# Changes to an antibody Fv against a DUF1127 protein

The target was a DUF1127 domain-containing protein from Mesorhizobium sp.: MSAAQRAKHLDERGLRLAISVIELWISISASRLGYWRDLGMSDEKIRIRLGLLHTDHHTMVDTYERRFGELPRRPLGSVVTSGAF

The starting Fv, numbered sequentially along each chain, was: VH: DVQLQESGPSLVKPSQTLSLTCSVTGDSSTSNQWSWIRKFPGNRLEYMGYVLNPWFTYYNPSLKSRISITRDTSKNQYYLDLNSVTTEDTATYYCANRSGEYWGQGTLVTVSA VL: DIVLTQSPATLSVTPGNSVSLSCRASQSVGDSLHWYQQKSHESPRLLIKYASQSLSGIPSRFSGSGSGTDFTLSINSVETEDFGMYFCQQRKRQLRTFGGGTKLEIK

In silico complex, binder last:
Amino acid sequence: MSAAQRAKHLDERGLRLAISVIELWISISASRLGYWRDLGMSDEKIRIRLGLLHTDHHTMVDTYERRFGELPRRPLGSVVTSGAF
Amino acid sequence: DVQLQESGPSLVKPSQTLSLTCSVTGDSSTSNQWSWIRKFPGNRLEYMGYVLNPWFTYYNPSLKSRISITRDTSKNQYYLDLNSVTTEDTATYYCANRSGEYWGQGTLVTVSA
Amino acid sequence: DIVLTQSPATLSVTPGNSVSLSCRASQSVGDSLHWYQQKSHESPRLLIKYASQSLSGIPSRFSGSGSGTDFTLSINSVETEDFGMYFCQQRKRQLRTFGGGTKLEIK
């Protein structure tokens, strides 16, 4: 199921949380790039994973905008740190 | 209504860092993504990148090694830093919200020795 | 990158006549194509979003059509205030790109 198809089935809060989860995974993956290389992960695999996360993020934010309007400012720390669920 | 205003130097020397501020006033609670766009002489527009609150940034790959977009949420300000500028970076710089409904007035930055 | 090609580069029109401006994308952008107007010494002004969706405060003489790769901005009965530059923008990809613009000028 594509990111766009998944996004259509989420309500506003669900989609907002999904976007925050993707942002968290991108941050975690980017901050550990050297770690994955040291463990022998190919640069191509790492690049593909990050590219897929970025594509999904863009799709989810675009879908949010189409359905609900511009994504509002989210409170720092409350949604992202607690909403990875 | 949201108002955006760019500020910073109008003249920067080659090899220096171009630093601009976007100040956002009015009801900014509905906007979560702030972008920098520049217009070169000859009417070519280039999307430079954005910050999406709280932590996400995206940069145009052509600028990735030189660009940084940051924010100070308490001041409702967003910053553009472009390193190692050349005369080819001479342009009018705008900040805008995600939808493109709100733009600053633009600020011309000339890069010249 | 998705390249947007606008034509014509310059369009001369007598006020009161209608015109169409073209934007062609190098690959499909679905309906994620938006139109801006920029007059001299002004910031860009969003006219049309998502190929054909109108915005509050934009005169109804502006309309958009198309999907995929071929898009049109139509201005019905051009007014003197409409002269200036027109740009299309795609938002299908994370890197938003603009067309080279069409200058609308008085004939």

All structures and binding effects described here were computed, and none was measured.

Mutant 1. Heavy R98→Y + light S32→D was predicted to make the antibody a less potent binder than the starting design. Heavy R98, in CDR-H3, had rested against target V61 and formed a salt bridge with target E65, while light S32, in CDR-L1, had grazed target R66. The mutant could not be placed reliably on the target, and neither change could be blamed separately. The starting design remained the current lead.

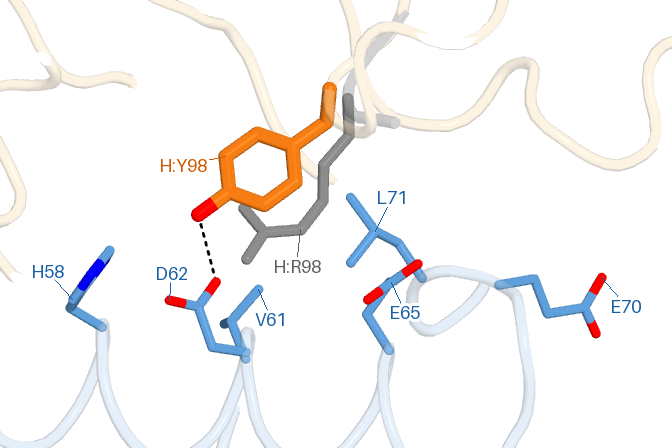
Heavy R98→Y is shown with the old side chain gray, the new one orange, and target residues including V61, D62 and E65 blue. Here and below, any dashes link polar atoms that lie close in one sampled model; the discussion ignores those that don't recur across predictions.

Mutant 2. In modelled binding, the heavy R98→K variant fell far short of the current lead and was dropped. Lysine kept the positive charge, yet no dependable bound structure emerged. Charge alone therefore seemed insufficient beside target V61 and E65. Arginine's longer reach and flat guanidinium group, with its richer hydrogen bonding, may have mattered.

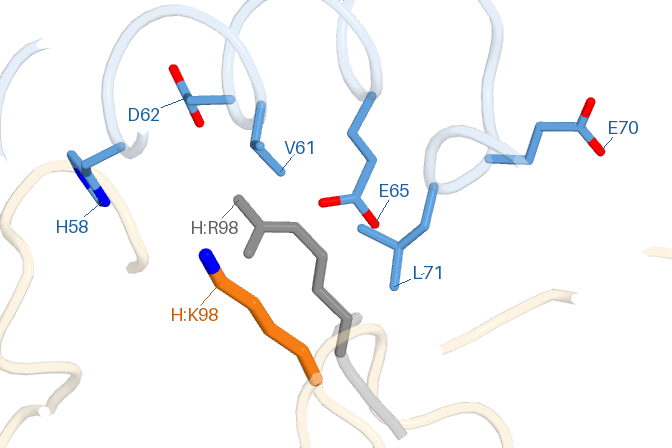
Heavy R98→K is shown among target H58, V61, D62, E65 and L71.

Mutant 3. Heavy L52→R was predicted to destabilize the complex and was not kept. This CDR-H2 leucine had lain against target L71. Arginine instead formed a salt bridge with target E23 and a hydrogen bond to target H57. Heavy N53 also bonded to target E23, while heavy F56 lost target H54. The new polar contacts apparently did not repay the lost packing.

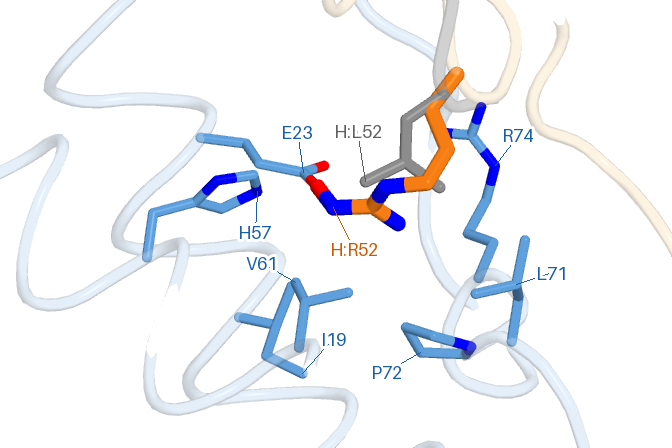
Heavy L52→R is shown with target E23, H57 and L71.

Mutant 4. The heavy W55→Y form was computed to bind better than the current lead, and replaced it. Tryptophan at this CDR-H2 position had touched target T81, whereas tyrosine settled against the helical target residues S27, A30 and S31. The smaller ring plausibly suited that patch of short side chains. The gain came even though heavy R71 now approached the similarly charged target R73.

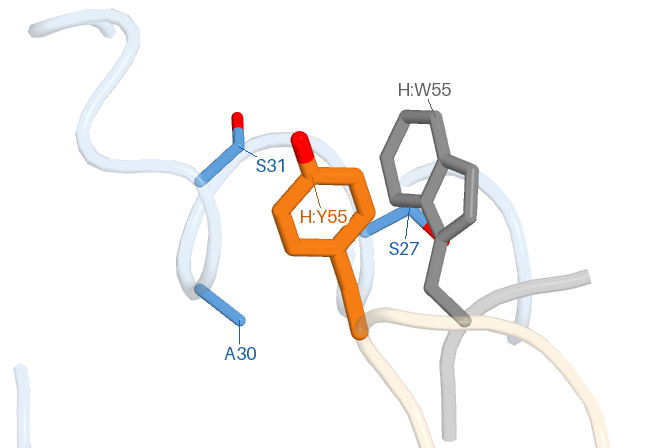
Heavy W55→Y is shown beside target S27, A30 and S31, with the old binder laid onto the new pose.

Mutant 5. The predicted interaction was essentially unaffected by heavy S29→K, so the current lead stood. In CDR-H1, the serine's backbone had hydrogen-bonded to the backbone of target R73, while lysine only brushed target P72 and R73. That bond seemed to contribute little.

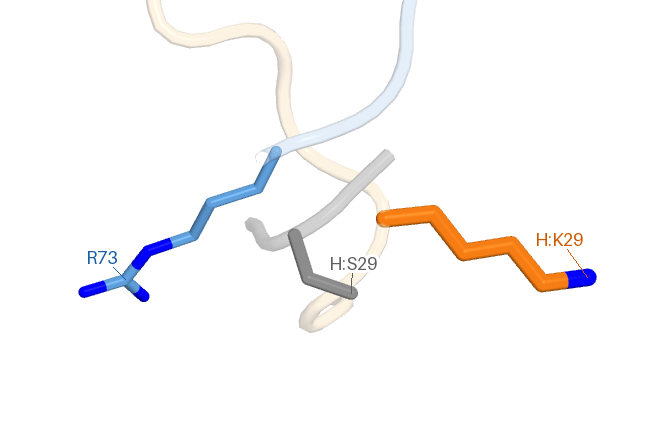
Heavy S29→K is shown next to target R73.

Mutant 6. Heavy F56→D lowered the antibody's predicted binding potency and was set aside. The CDR-H2 phenylalanine had contacted target E23, I26, H54 and H57, of which aspartate kept only I26. Heavy Y55 also lost target A30 and S31, although heavy L52 gained target H57. A negative charge was probably unwelcome beside the hydrophobic I26 and acidic E23 of the target.

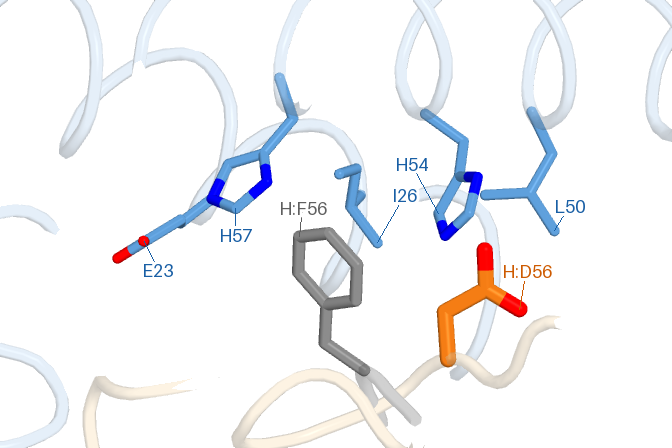
Heavy F56→D is shown among target E23, I26, H54 and H57.

Mutant 7. The heavy F56→L + light Q94→L variant outperformed the current lead in computed binding, and both changes were carried forward. Heavy L56 retained target I26, H54 and H57 but let go of E23. In CDR-L3, light L94 lay against target H54 as well as H58, which the glutamine had already touched. Heavy R98 gained hydrogen bonds to target H58 and a salt bridge with target D62, while CDR-H1 lost contacts with target E70 and R73. Either leucine, or both, could have produced the benefit.

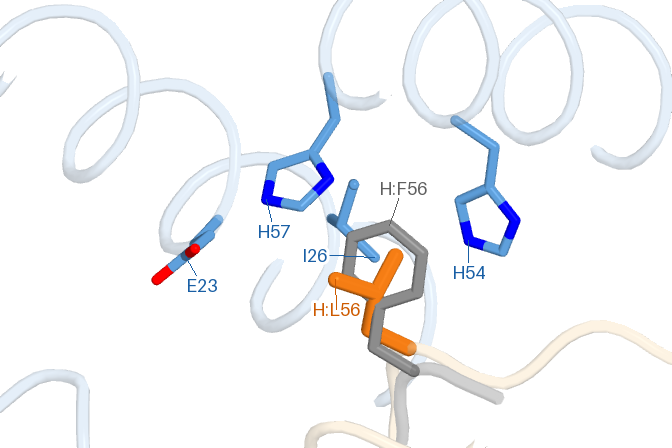
Heavy F56→L is shown with target E23, I26, H54 and H57.

Mutant 8. The predicted outcome of light S32→Q was a greatly destabilized complex, and serine stayed. In the current lead, that serine hydrogen-bonded to target R66, whereas glutamine merely skimmed target D62 and R66. Although both side chains were polar, the longer one probably could not reproduce the geometry of a short hydroxyl.

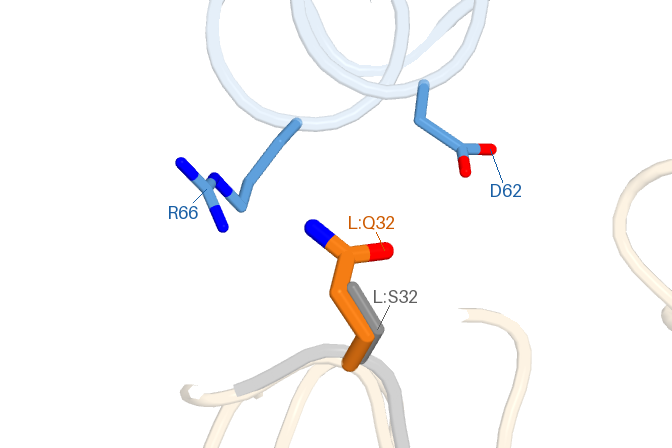
Light S32→Q is shown beside target D62 and R66.

Mutant 9. Against the target, the heavy L56→G form was predicted to perform better, and it became the current lead. Leucine's packing against target I26, H54 and H57 gave way to glancing contact with I26, A30 and H54. Elsewhere, heavy N32 gained a hydrogen bond to target E23 and contact with target R74, and heavy Y50 settled against target H54. Heavy L52 lost target E23, and heavy Y55 lost target A30. Glycine's small size and flexibility may have let its neighbours fit better overall.

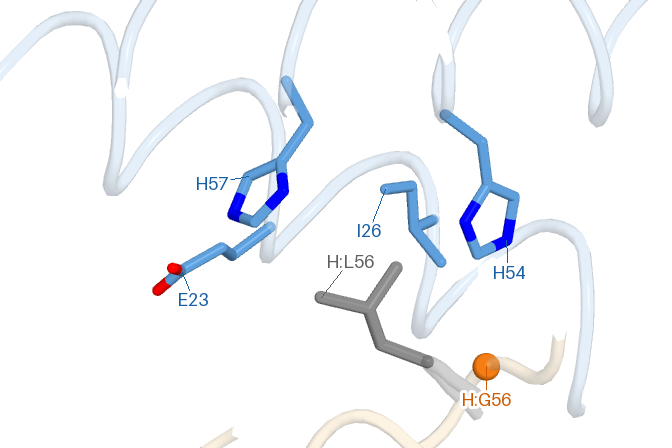
Heavy L56→G is shown among target E23, I26, H54 and H57.

Mutant 10. The modelled interaction suffered with heavy S29→M + light Y50→G, and neither change was kept. Light Y50, in CDR-L2, had hydrogen-bonded to target D62 and E65 and lain across them and R66. Glycine held no lasting contact. Light S32 also lost its bond to target R66, and light L94 lost target T55, while heavy M29 gained packing against target R73. Removing the tyrosine was the likelier cause, though it was not tested alone.

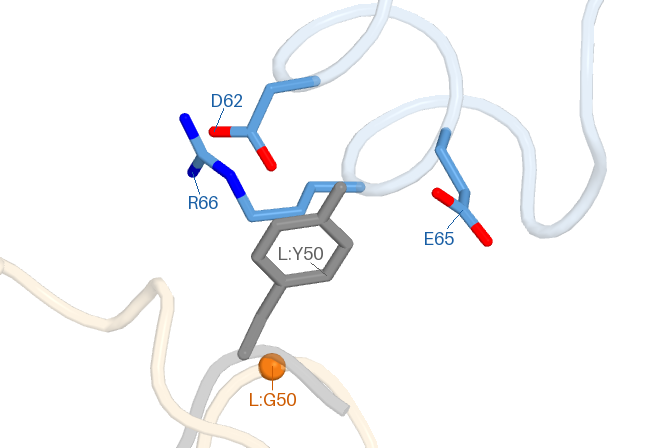
Light Y50→G is shown with target D62, E65 and R66.

Mutant 11. Heavy S31→N + light R93→E left the antibody about as potent a binder in the prediction, and the current lead stayed. In CDR-H1, heavy S31 had made no persistent contact, and asparagine only grazed target L71. Heavy R98 lost its packing on that leucine. In CDR-L3, light E93 preserved the arginine's hydrogen bond to target H58. That bond came from the antibody's backbone, which probably explained why a charge reversal was tolerated.

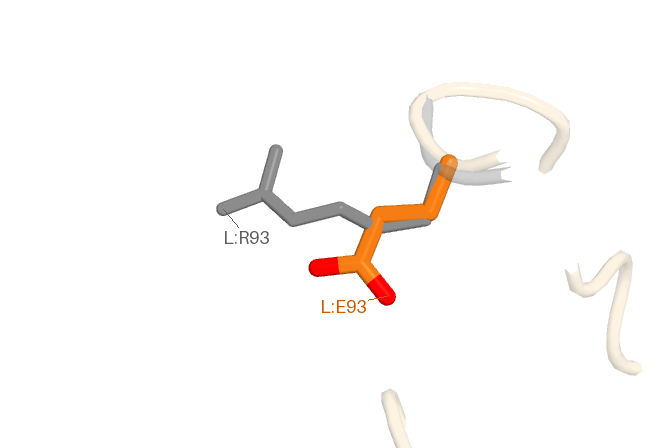
Light R93→E is shown with no target residue near enough to draw.

Mutant 12. The light R93→T variant's predicted binding paralleled that of the current lead, and it was not adopted. The backbone bond to target H58 dwindled to a faint touch, and light Y50 lost its bond to the backbone of target D62. Neither bond appeared essential.

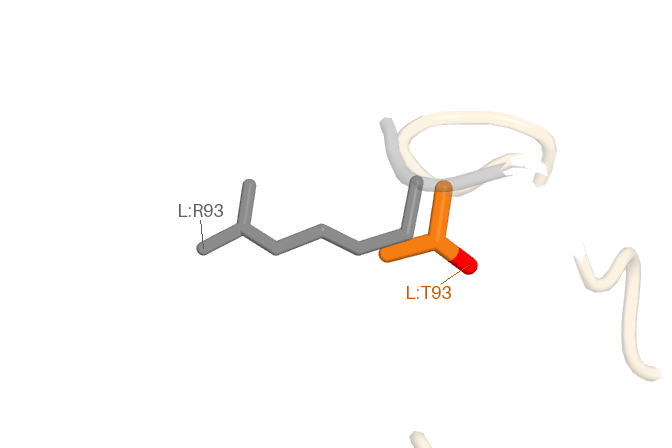
Light R93→T is shown without target residues, none being close enough.

Mutant 13. Heavy N53→D left the computed stability of the complex about the same and was not retained. Neither residue at this CDR-H2 position engaged the target steadily, so the added charge presumably had little to act on.

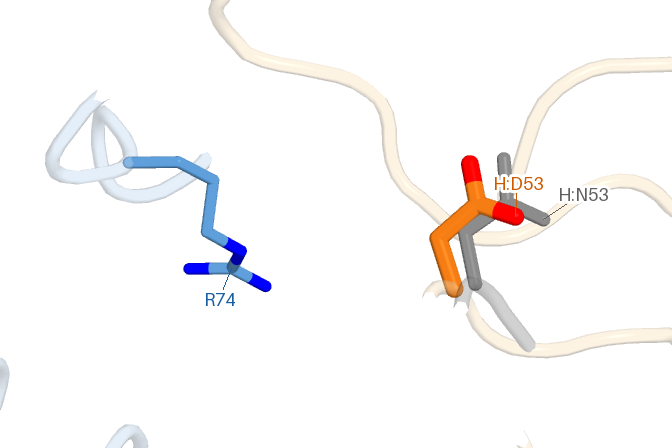
Heavy N53→D is shown with target R74.

Mutant 14. The heavy Y55→W + light L94→W form was predicted to perform far worse than the current lead and was discarded. Heavy W55 kept target S27, hydrogen-bonded to it and reached E23, but lost target S31. Light W94 kept target H54 and H58 but lost T55. New contacts arose elsewhere, yet heavy L52, heavy S99 and light D31 lost their packing against target I26, L71 and R66, respectively. The bulky rings may have shifted the wider interface, though their effects could not be separated.

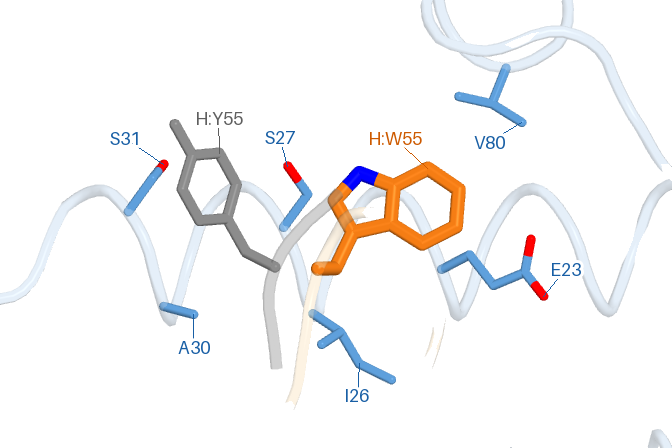
Heavy Y55→W is shown among target E23, I26, S27, A30 and S31.

Mutant 15. With heavy Y55→W + light L94→Q, the predicted interaction suffered severely, and the current lead held. Restoring these starting residues again cost the contacts with target S31 and T55. Heavy N32 lost target R74, heavy Y50 lost its bond to target H54, and heavy R98 traded packing on target L71 for a salt bridge with target E65. Together with mutants 4 and 14, this implicated heavy W55, without clearing light Q94.

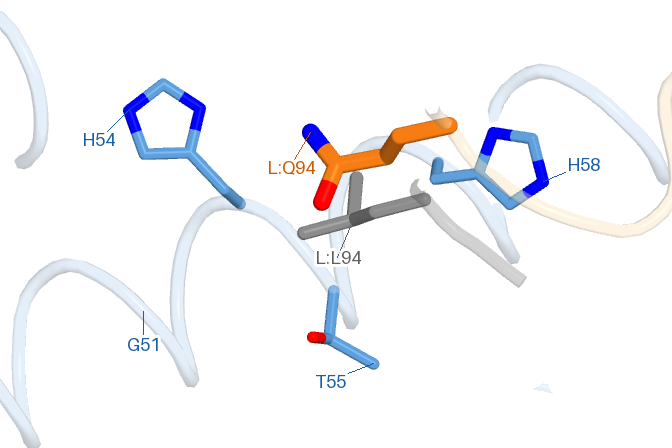
Light L94→Q is shown beside target G51, H54, T55 and H58.

Mutant 16. Heavy S29→I + heavy T57→M rendered the antibody less potent in modelled binding, and both were dropped. Heavy I29 lost the serine's faint contacts with target P72, R73 and R74, while heavy M57, in CDR-H2, kept a backbone bond to target H54. Heavy N32 lost target E23 and R74, and heavy L52 moved from target I26 to E23, although heavy N53 and R98 gained polar contacts. The contacts at the changed positions did not explain the decline.

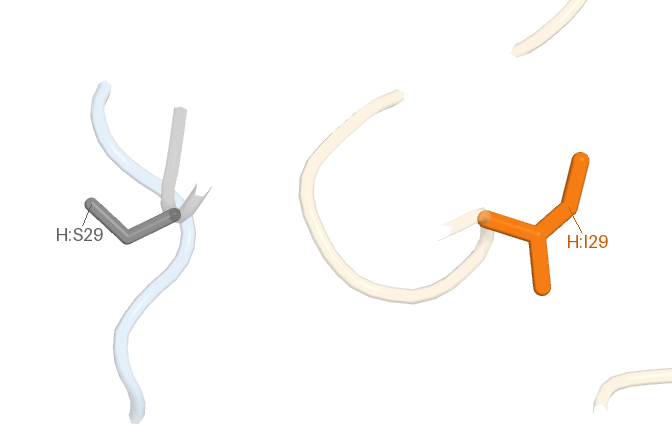
Heavy S29→I is shown with the old binder laid onto the new pose and no target residue close enough to draw.

The best design overall was mutant 9, which carried heavy W55→Y + heavy F56→G + light Q94→L. It had a confidently modelled interface and was predicted to bind far better than the start.

Its sequence was: VH: DVQLQESGPSLVKPSQTLSLTCSVTGDSSTSNQWSWIRKFPGNRLEYMGYVLNPYGTYYNPSLKSRISITRDTSKNQYYLDLNSVTTEDTATYYCANRSGEYWGQGTLVTVSA VL: DIVLTQSPATLSVTPGNSVSLSCRASQSVGDSLHWYQQKSHESPRLLIKYASQSLSGIPSRFSGSGSGTDFTLSINSVETEDFGMYFCQQRKRLLRTFGGGTKLEIK

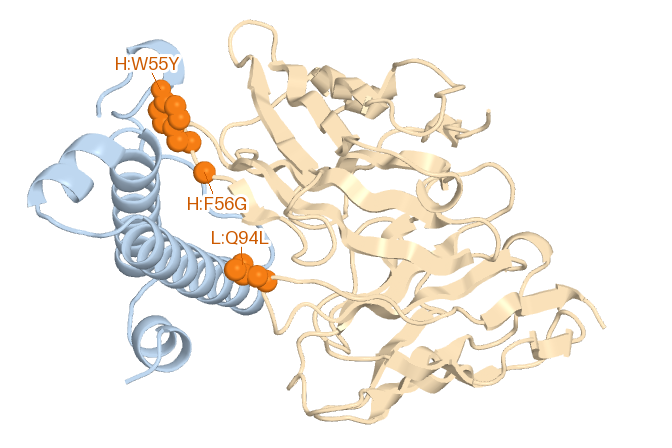
The whole final complex is shown with the target pale blue, the binder pale orange, and side chains differing from the start as orange spheres.

For this target, the predictions favored polar contacts along the helical stretch from H58 to R66. These came from arginine at heavy 98, paired with target D62, a small serine at light 32, bonded to target R66, and probably tyrosine at light 50. They also favored modestly sized packing residues: leucine at heavy 52 against target I26 and H57, tyrosine at heavy 55 against target S27 and S31, and, less certainly, leucine at light 94 against target H54, T55 and H58. Glycine did best at heavy 56, while heavy 53 and light 93 tolerated the changes tried.

The predictions argued against lysine at heavy 98, glutamine at light 32, arginine at heavy 52, tryptophan at heavy 55 and aspartate at heavy 56. A larger side chain or an extra salt bridge did not ensure better predicted binding, which seemed to depend on how the surrounding loops fitted afterwards.